# Shaping a nanobody against a DOMON-like domain

An aspartate, set just after a proline in a loop, gave this site its most distinctive feature: a negative charge beside a rigid, nonpolar ring. Nearby lay strands rich in alanine and isoleucine. The target was a DOMON-like domain-containing protein from Alphaproteobacteria, and the binder was a nanobody.

Target sequence: MHELVLHPDCVAGPIKRVSAAIQPTPDGCRAKFRLDGDIGQIKVPVHAASERMDNLWKTTCFEIFWQPHGGSSYREFNLSPSSRWAAYDFDGFRENSRDAPVPAIAIACAAHDAKLELEAGIASALPLPADVALNAIVEDVDGNIEFWALAFADGKPEFHSDICRALTLEPL

Starting nanobody: QVQLQESGGGLVQAGGSLRLSCAASGNSISDRAMGWYRQAPGKEREFVAAIFSGDLTNYADSVKGRFTISRDNAKNTVYLQMNSLKPEDTAVYYCASLAFEYWGQGTQVTVSS

Structure prediction before any mutation:
């Protein structure tokens, strides 16, 4: 598990610790995210049917950015506690955004008073070696947003920055 | 190469149960995401269920609560337990890797009213 850092521009909120892990598999990857804190003080999207949906990042949501070595292209995954998900391809920094050809993402989420855990299984072509970002967006009940990542570039939060892709994954 | 062989299909009355098996030969499937898909005559193939390497599962809404996907890694086999079958479950059922690298030839399930 890697510990994520809160962006310096964020005011400390109900979540005290965010951690994440990712493991490549032959057919894609498996990821885990954990929030430690007062879960009753954050918005957790209500469980729904597993399906692709845009704009999941506008509330509590987890993200993976995957950039294979040797180019500027990357894939973004959005993973909601509701079981909804999204996947997008980019040719470079926010360039030519389009839906990625991901056939399935499975999400399980459990929330308790002091802890939220999310696990995802992603069936996707994910070339290795790669640089990877692991992010969390947390919206509290008052509408304040916390941004959590492995690392942040200077300035405003920007999850598409290659600075955030601070985890290098080697071939299997 | 992985080869997939489905079995366990047949004719069953509505409300009945069937268990489909997908036996893999060649390489192990224990670290792969596997799924079941189905295709009724004149319809597009649709997702039914998936099982991931950590035993995380996902189901189509139409089968949730009635169908259970599982695996036995020692037998290199994936199962689909189908309960409370309905006529609309009638289809050819295919086992596949979720990256679609491998497909089986399918097994027919027919649910009579």
């Amino acid at each position: 598990m890697h510990e994520l850092v809160l962006h310096p521009d964020c005011v400390a909120g109900p979540i005290k610790r965010v951690s994440a892990a990712i493991q490549p598999t032959p057919d894609g990857c498996r990821a885990k995210f954990r929030l430690d804190g007062d879960i009753g003080q954050i918005k957790v999207p209500v469980h729904a049917a597993s399906e692709r949906m845009d704009n999941l990042w506008k509330t509590t949501c987890f993200e993976i950015f995957w950039q294979p070595h040797g180019g500027s292209s990357y894939r973004e995954f959005n993973l909601s506690p509701s079981s909804r998900w999204a996947a997008y391809d980019f040719d470079g920094f926010r360039e030519n955004s389009r839906d990625a050809p991901v056939p399935a993402i499975a999400i399980a989420c459990a929330a308790h008073d002091a802890k939220l855990e999310l696990e995802a299984g992603i069936a996707s072509a994910l070339p290795l070696p790669a640089d990877v970002a692991l992010n969390a967006i947390v919206e509290d009940v008052d509408g304040n947003i916390e941004f959590w990542a492995l690392a942040f570039a200077d300035g405003k939060p920007e999850f598409h920055s290659d600075i955030c892709r601070a985890l290098t994954l080697e071939p299997l | 190469q992985v080869q997939l062989q489905e079995s366990g299909g047949g004719l069953v009355q509505a409300g009945g149960s069937l268990r489909l098996s997908c036996a893999a030969s060649g390489n192990s499937i224990s670290d792969r995401a596997m799924g079941w898909y189905r295709q009724a005559p004149g319809k597009e193939r649709e997702f039914v269920a998936a099982i991931f390497s950590g035993d995380l599962t996902n189901y189509a809404d139409s089968v949730k609560g009635r169908f259970t996907i599982s695996r036995d890694n020692a037998k290199n086999t994936v199962y689909l337990q189908m309960n409370s079958l309905k006529p609309e479950d009638t289809a050819v059922y295919y086992c596949a890797s979720l990256a679609f690298e491998y497909w089986g030839q399918g097994t027919q399930v027919t649910v009579s009213s």

Residues are numbered sequentially along each chain, without an antibody numbering scheme. All structures and outcomes here were computed, so they are plausible predictions that no experiment has checked. Each step made one mutation in the best design so far.

## Step 1: A99V

A99V, in CDR3, ranked better than the starting nanobody and was kept. The start had no reliable placement on the target, whereas the mutant settled with V99 against target D27, A123 and S124. Valine adds two methyl groups to alanine, which probably helped it fill a shallow space between these residues.

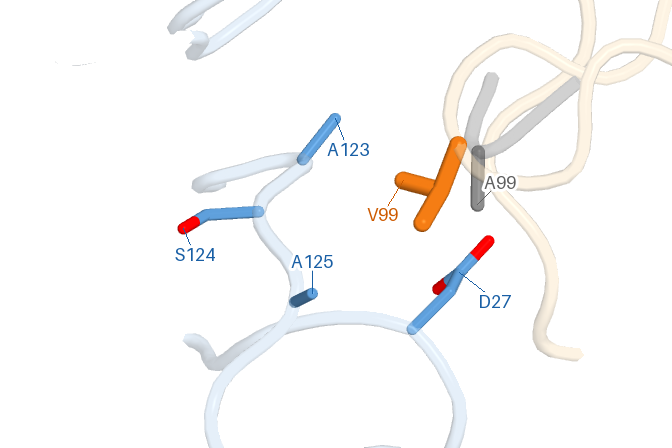
A99V, with the old side chain in gray, the new one in orange, and target D27, A123, S124 and A125 in blue. Each close-up shows one of several predicted models, with close polar atoms joined by dashes; the description keeps to bonds found in a majority of the models.

## Step 2: L98Y

Computed binding went down with L98Y, at the neighboring CDR3 position. Leucine had rested against target A123, but with tyrosine the nanobody could not be placed with confidence. A long, rigid ring with a polar tip may have been a poor partner for that small methyl group.

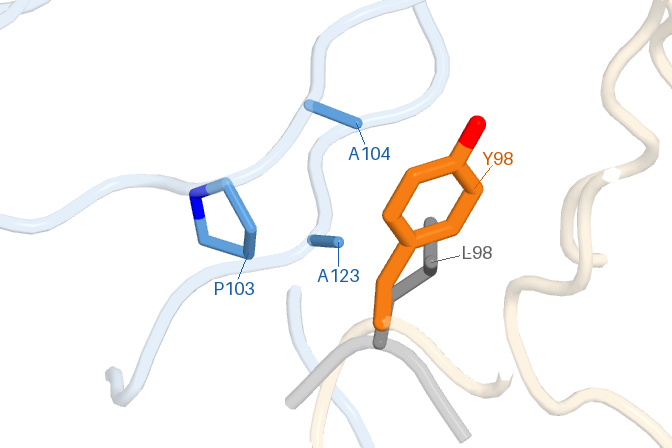
L98Y beside target P103, A104 and A123.

## Step 3: F52Y

The CDR2 mutation F52Y was predicted to be damaging. Phenylalanine had lain across two target strands, touching A104, I105 and A106 on one and G121, I122 and A123 on the other. The tyrosine variant had no dependable binding geometry. Its only addition was a hydroxyl, which may have been costly to bury on such a nonpolar patch.

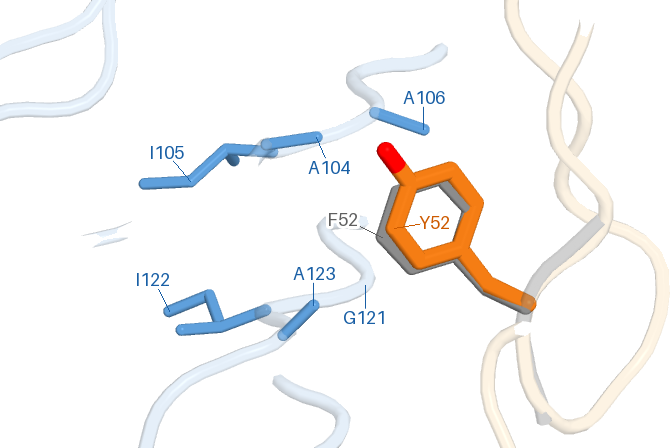
F52Y laid onto the earlier design's pose, with target A104 to A106 and G121 to A123.

## Step 4: A33K

A33K, in CDR1, ranked far worse than the best design so far. Alanine had made a hydrogen bond through its backbone to target D27, and with lysine no convincing complex emerged. A positive charge near an aspartate can look attractive, but the long side chain probably lacked room where the backbone approached so closely.

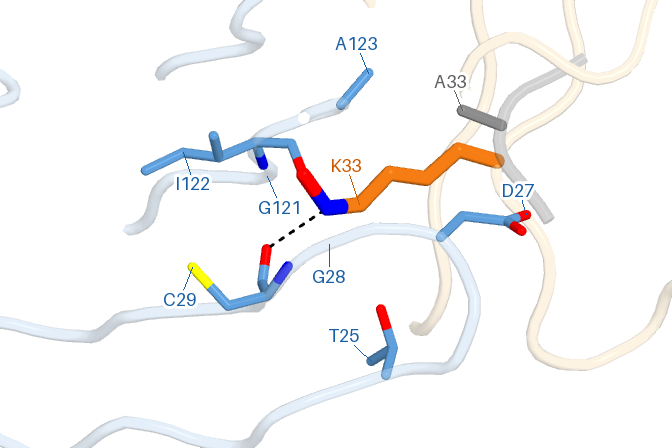
A33K among target T25, D27, G28, C29, I122 and A123.

## Step 5: V99Y

V99Y lowered computed binding, so valine stayed in CDR3. It had fitted against target D27, A123 and S124, while tyrosine left the nanobody's position uncertain. The gain from alanine to valine did not extend to a much larger residue, suggesting that space was limited.

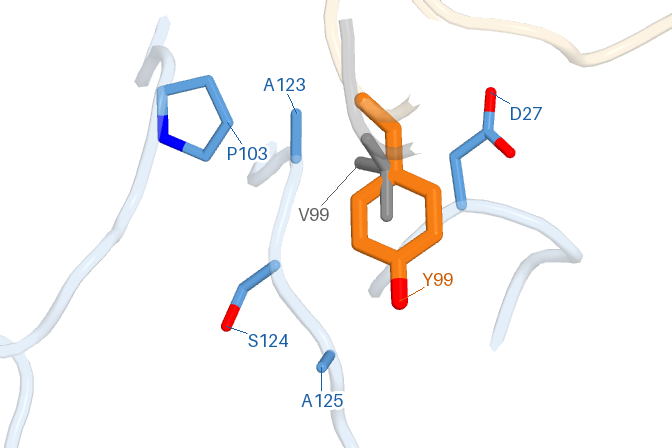
V99Y with target D27, P103, A123, S124 and A125.

## Step 6: L56N

With L56N, in CDR2, computed binding went down sharply. Leucine had leaned on target E119 and A120, and the asparagine variant found no well-defined placement. The two side chains are broadly similar in size, so the loss of nonpolar surface was a likely cause. Even a charged residue such as glutamate offers a carbon stem for packing.

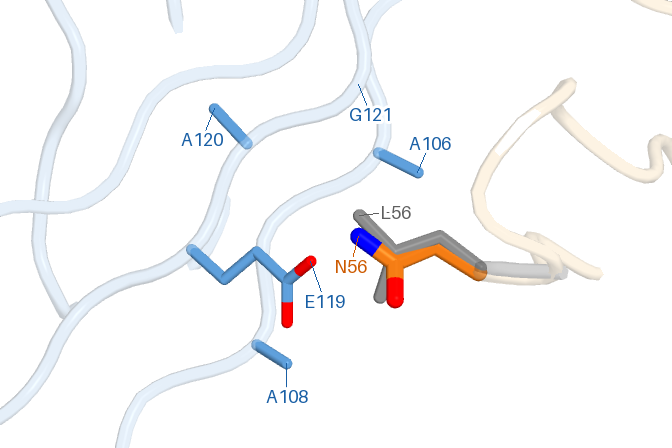
L56N superimposed on the earlier design's pose, near target A106, A108, E119, A120 and G121.

## Step 7: L56I

L56I ranked worse, though by less than L56N. Leucine's fit against target E119 and A120 again gave way to an uncertain complex. Isoleucine is just as nonpolar but branches closer to the backbone. Together, the two mutations suggested that this position depended on shape as well as hydrophobic character.

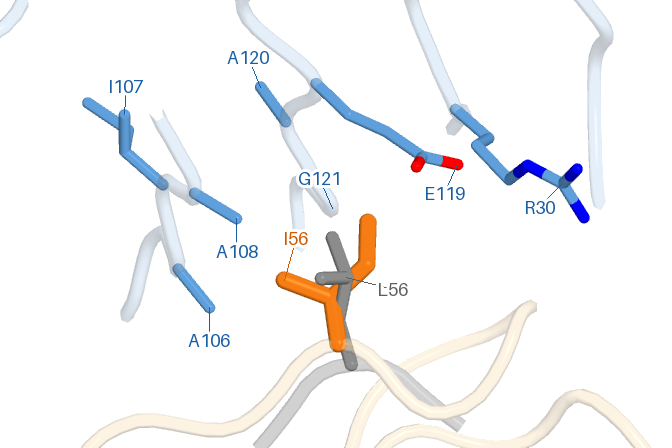
L56I with target R30, A106, A108, E119 and A120.

## Step 8: A33R

A33R was predicted to be severely damaging. Where the alanine design had held its CDR1 backbone to target D27 by a hydrogen bond, the arginine design had no trustworthy arrangement. As with lysine, any attraction to the aspartate apparently could not pay for accommodating a long, charged side chain.

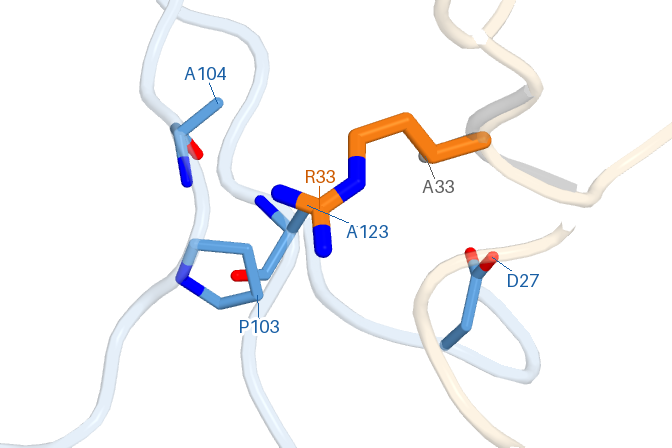
A33R laid onto the earlier design's pose, beside target D27, P103, A104 and A123.

## Step 9: V99F

The design carrying V99F ranked worse. Valine had nestled against target D27, A123 and S124, but no contacts could be assigned reliably for phenylalanine. Since tyrosine had also lost ground here, the bulk of the ring was a likelier problem than tyrosine's hydroxyl.

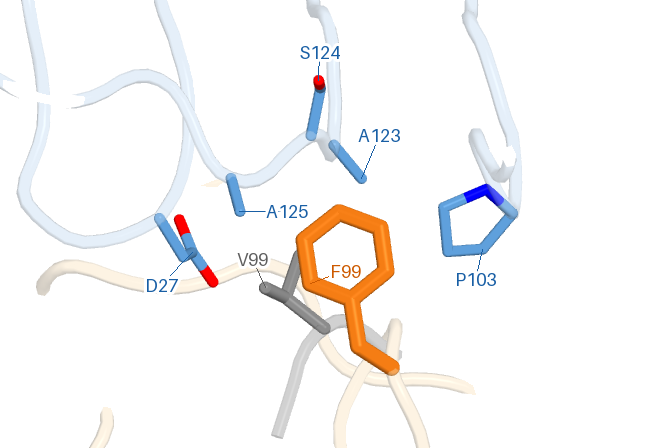
V99F overlaid on the earlier design's pose, with target D27, P103 and A123 to A125.

## Step 10: D31G

D31G, in CDR1, was predicted to be advantageous and joined A99V in the best design so far. Aspartate had pressed on target P26, whereas glycine only grazed T25, P26 and D27. Elsewhere, binder R32 gained contact with target P26, and binder N58 hydrogen-bonded to the backbone of target I105 and met A106. Binder F52 and L98 lost touch with target I122 and A123, respectively.

Glycine may have let the loop settle differently, or it may have helped by removing a negative charge near target D27.

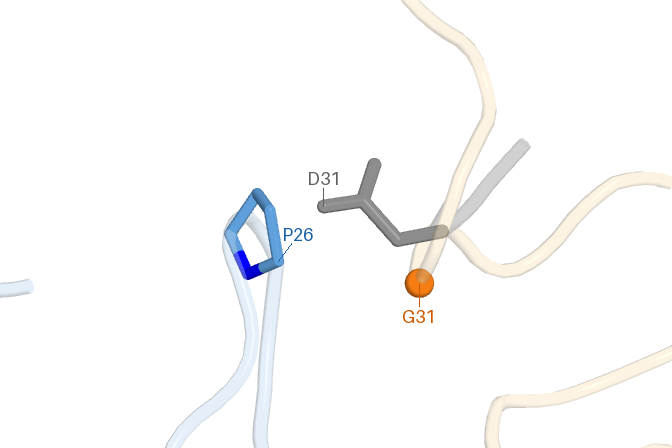
D31G next to target P26.

## Step 11: F100E

Computed binding went up with F100E, in CDR3, and the mutation was carried forward with A99V and D31G. Phenylalanine had lain against target D27, and glutamate now put a negative charge close to that same aspartate. Like charges repel, so the contacts did not explain the gain.

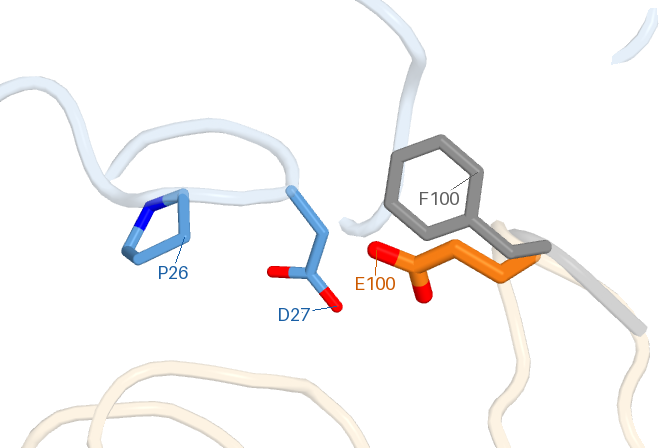
F100E beside target P26 and D27.

## Step 12: G31R

G31R ranked far worse, and glycine stayed. In place of glycine's light touch on target T25, P26 and D27, arginine lay against P26. Binder R32 lost its own contact with that proline and binder N58 left target A106, although binder F52 regained target I122. This undid several changes from step 10, suggesting that a side chain at position 31, whether acidic or basic, competed with its neighbor for the proline.

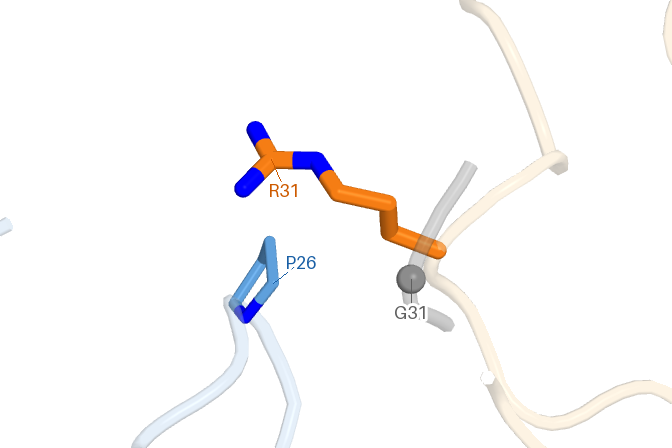
G31R next to target P26.

## Step 13: N58P

N58P, in CDR2, brought a large fall in computed binding. Asparagine had hydrogen-bonded to target S50 and to the backbone of target I105 while touching A106. Proline kept only the A106 contact, and binder R32 also lost target P26.

New contacts did not compensate: binder F52 met target I122, binder D61 met target A49, and binder K64 hydrogen-bonded to target H47. Proline has no hydrogen-bond donor and constrains the backbone, and either property could have contributed.

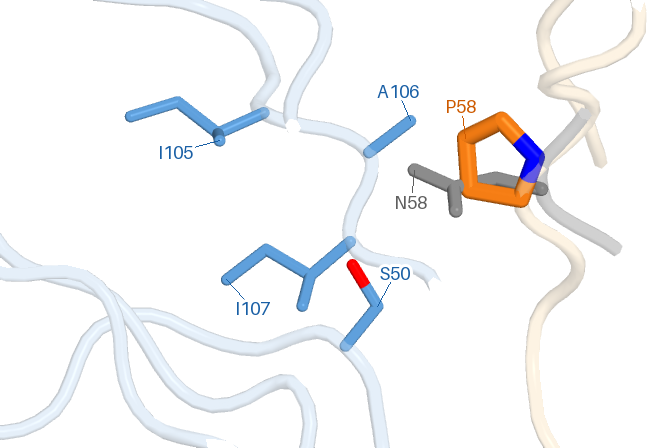
N58P with target S50, I105, A106 and I107.

## Step 14: A33H

A33H was predicted to be damaging, though less so than lysine or arginine had been in an earlier design. Histidine kept the backbone hydrogen bond to target D27, packed against D27 and A123, and added a hydrogen bond to the backbone of target I122. However, binder F52 lost target A123, binder N58 lost its bond to target S50, and binder V99 lost target A125. The larger residue seemed to gain its contacts at the expense of the wider fit.

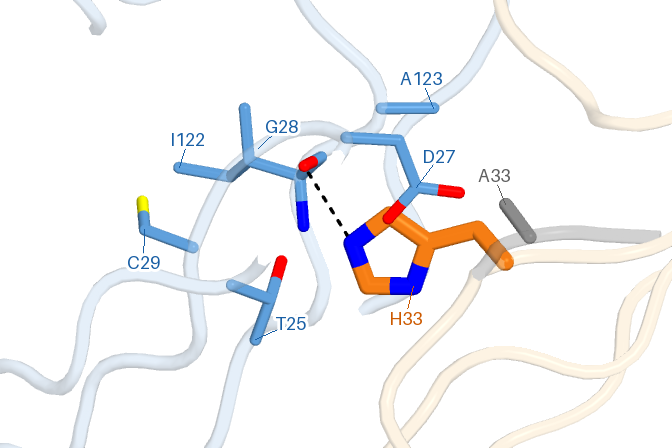
A33H among target T25, D27, G28, C29, I122 and A123.

## Step 15: V99A

V99A, a return to the starting residue, ranked worse. Valine by now reached target D27, A123, S124 and A125, while alanine touched only D27 and A123. Binder L56 also lost target E119, and binder N58 lost its bond to the backbone of target I105. New contacts from binder F52 to target I122 and from binder E101 to target P103 did not make up the difference. Valine's extra reach apparently still mattered alongside G31 and E100.

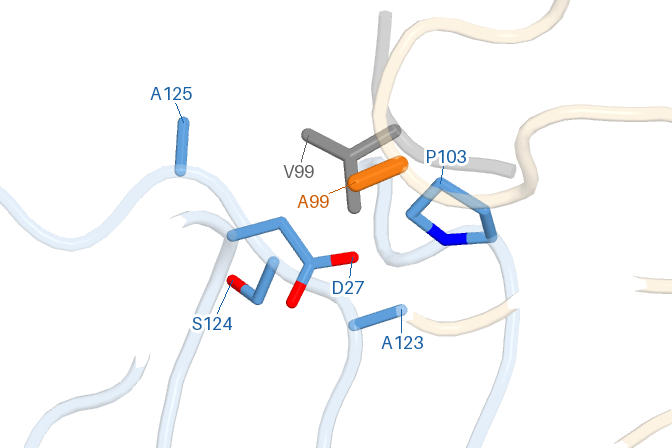
V99A with target D27, P103, A123, S124 and A125.

## Step 16: R32G

Computed binding dropped steeply with R32G, in CDR1. Arginine had lain along target P26 and D27, and without it the nanobody had no clear placement. Glycine probably removed useful packing and a positive charge near the aspartate. Following G31, a second glycine may also have made the loop too flexible.

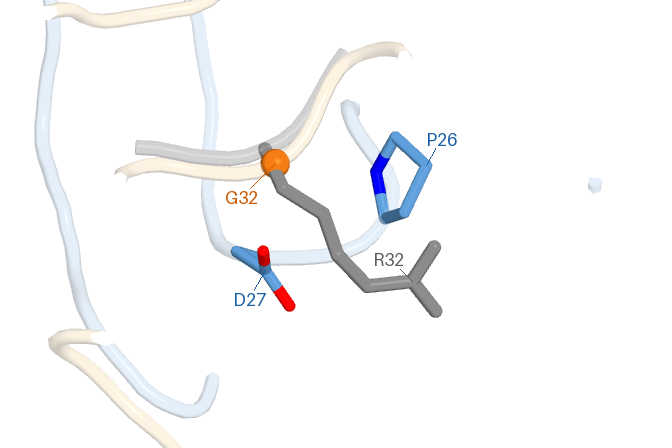
R32G beside target P26 and D27.

## What this target wants from a binder

The best design overall came from step 11 and carried D31G, A99V and F100E. It ranked far better than the start, and its interface was predicted with moderate confidence.

Final nanobody: QVQLQESGGGLVQAGGSLRLSCAASGNSISGRAMGWYRQAPGKEREFVAAIFSGDLTNYADSVKGRFTISRDNAKNTVYLQMNSLKPEDTAVYYCASLVEEYWGQGTQVTVSS

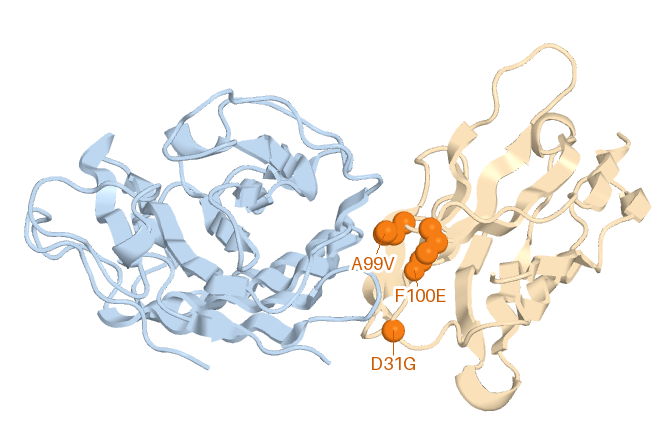
The whole final complex, with the target in pale blue, the binder in pale orange and the side chains that differ from the start as orange spheres.

On the target's strands, the predictions favored nonpolar side chains of particular shapes. Binder F52 covered the patch around target A104, A106, G121 and A123, binder L56 met target A106, E119 and A120, and binder L98 again touched target A123 in the final complex. Binder N58 supplied polar anchoring through hydrogen bonds to target S50 and the I105 backbone.

Around target P26 and D27, the predictions favored a close approach by CDR1, with glycine at binder position 31, arginine at 32 for packing, and a small alanine at 33 whose backbone bonded to the aspartate. In CDR3, position 99 did best with valine, larger than alanine but smaller than an aromatic ring. Glutamate was preferred to phenylalanine at 100, for reasons that remained unclear.

The predictions argued most strongly against long basic residues at binder positions 31 and 33, glycine at 32, asparagine at 56 and proline at 58. They also disfavored tyrosine at 52 or 98, aromatic rings at 99, histidine at 33 and even isoleucine at 56. Overall, they favored side chains that fitted closely without displacing the contacts made by the rest of the nanobody.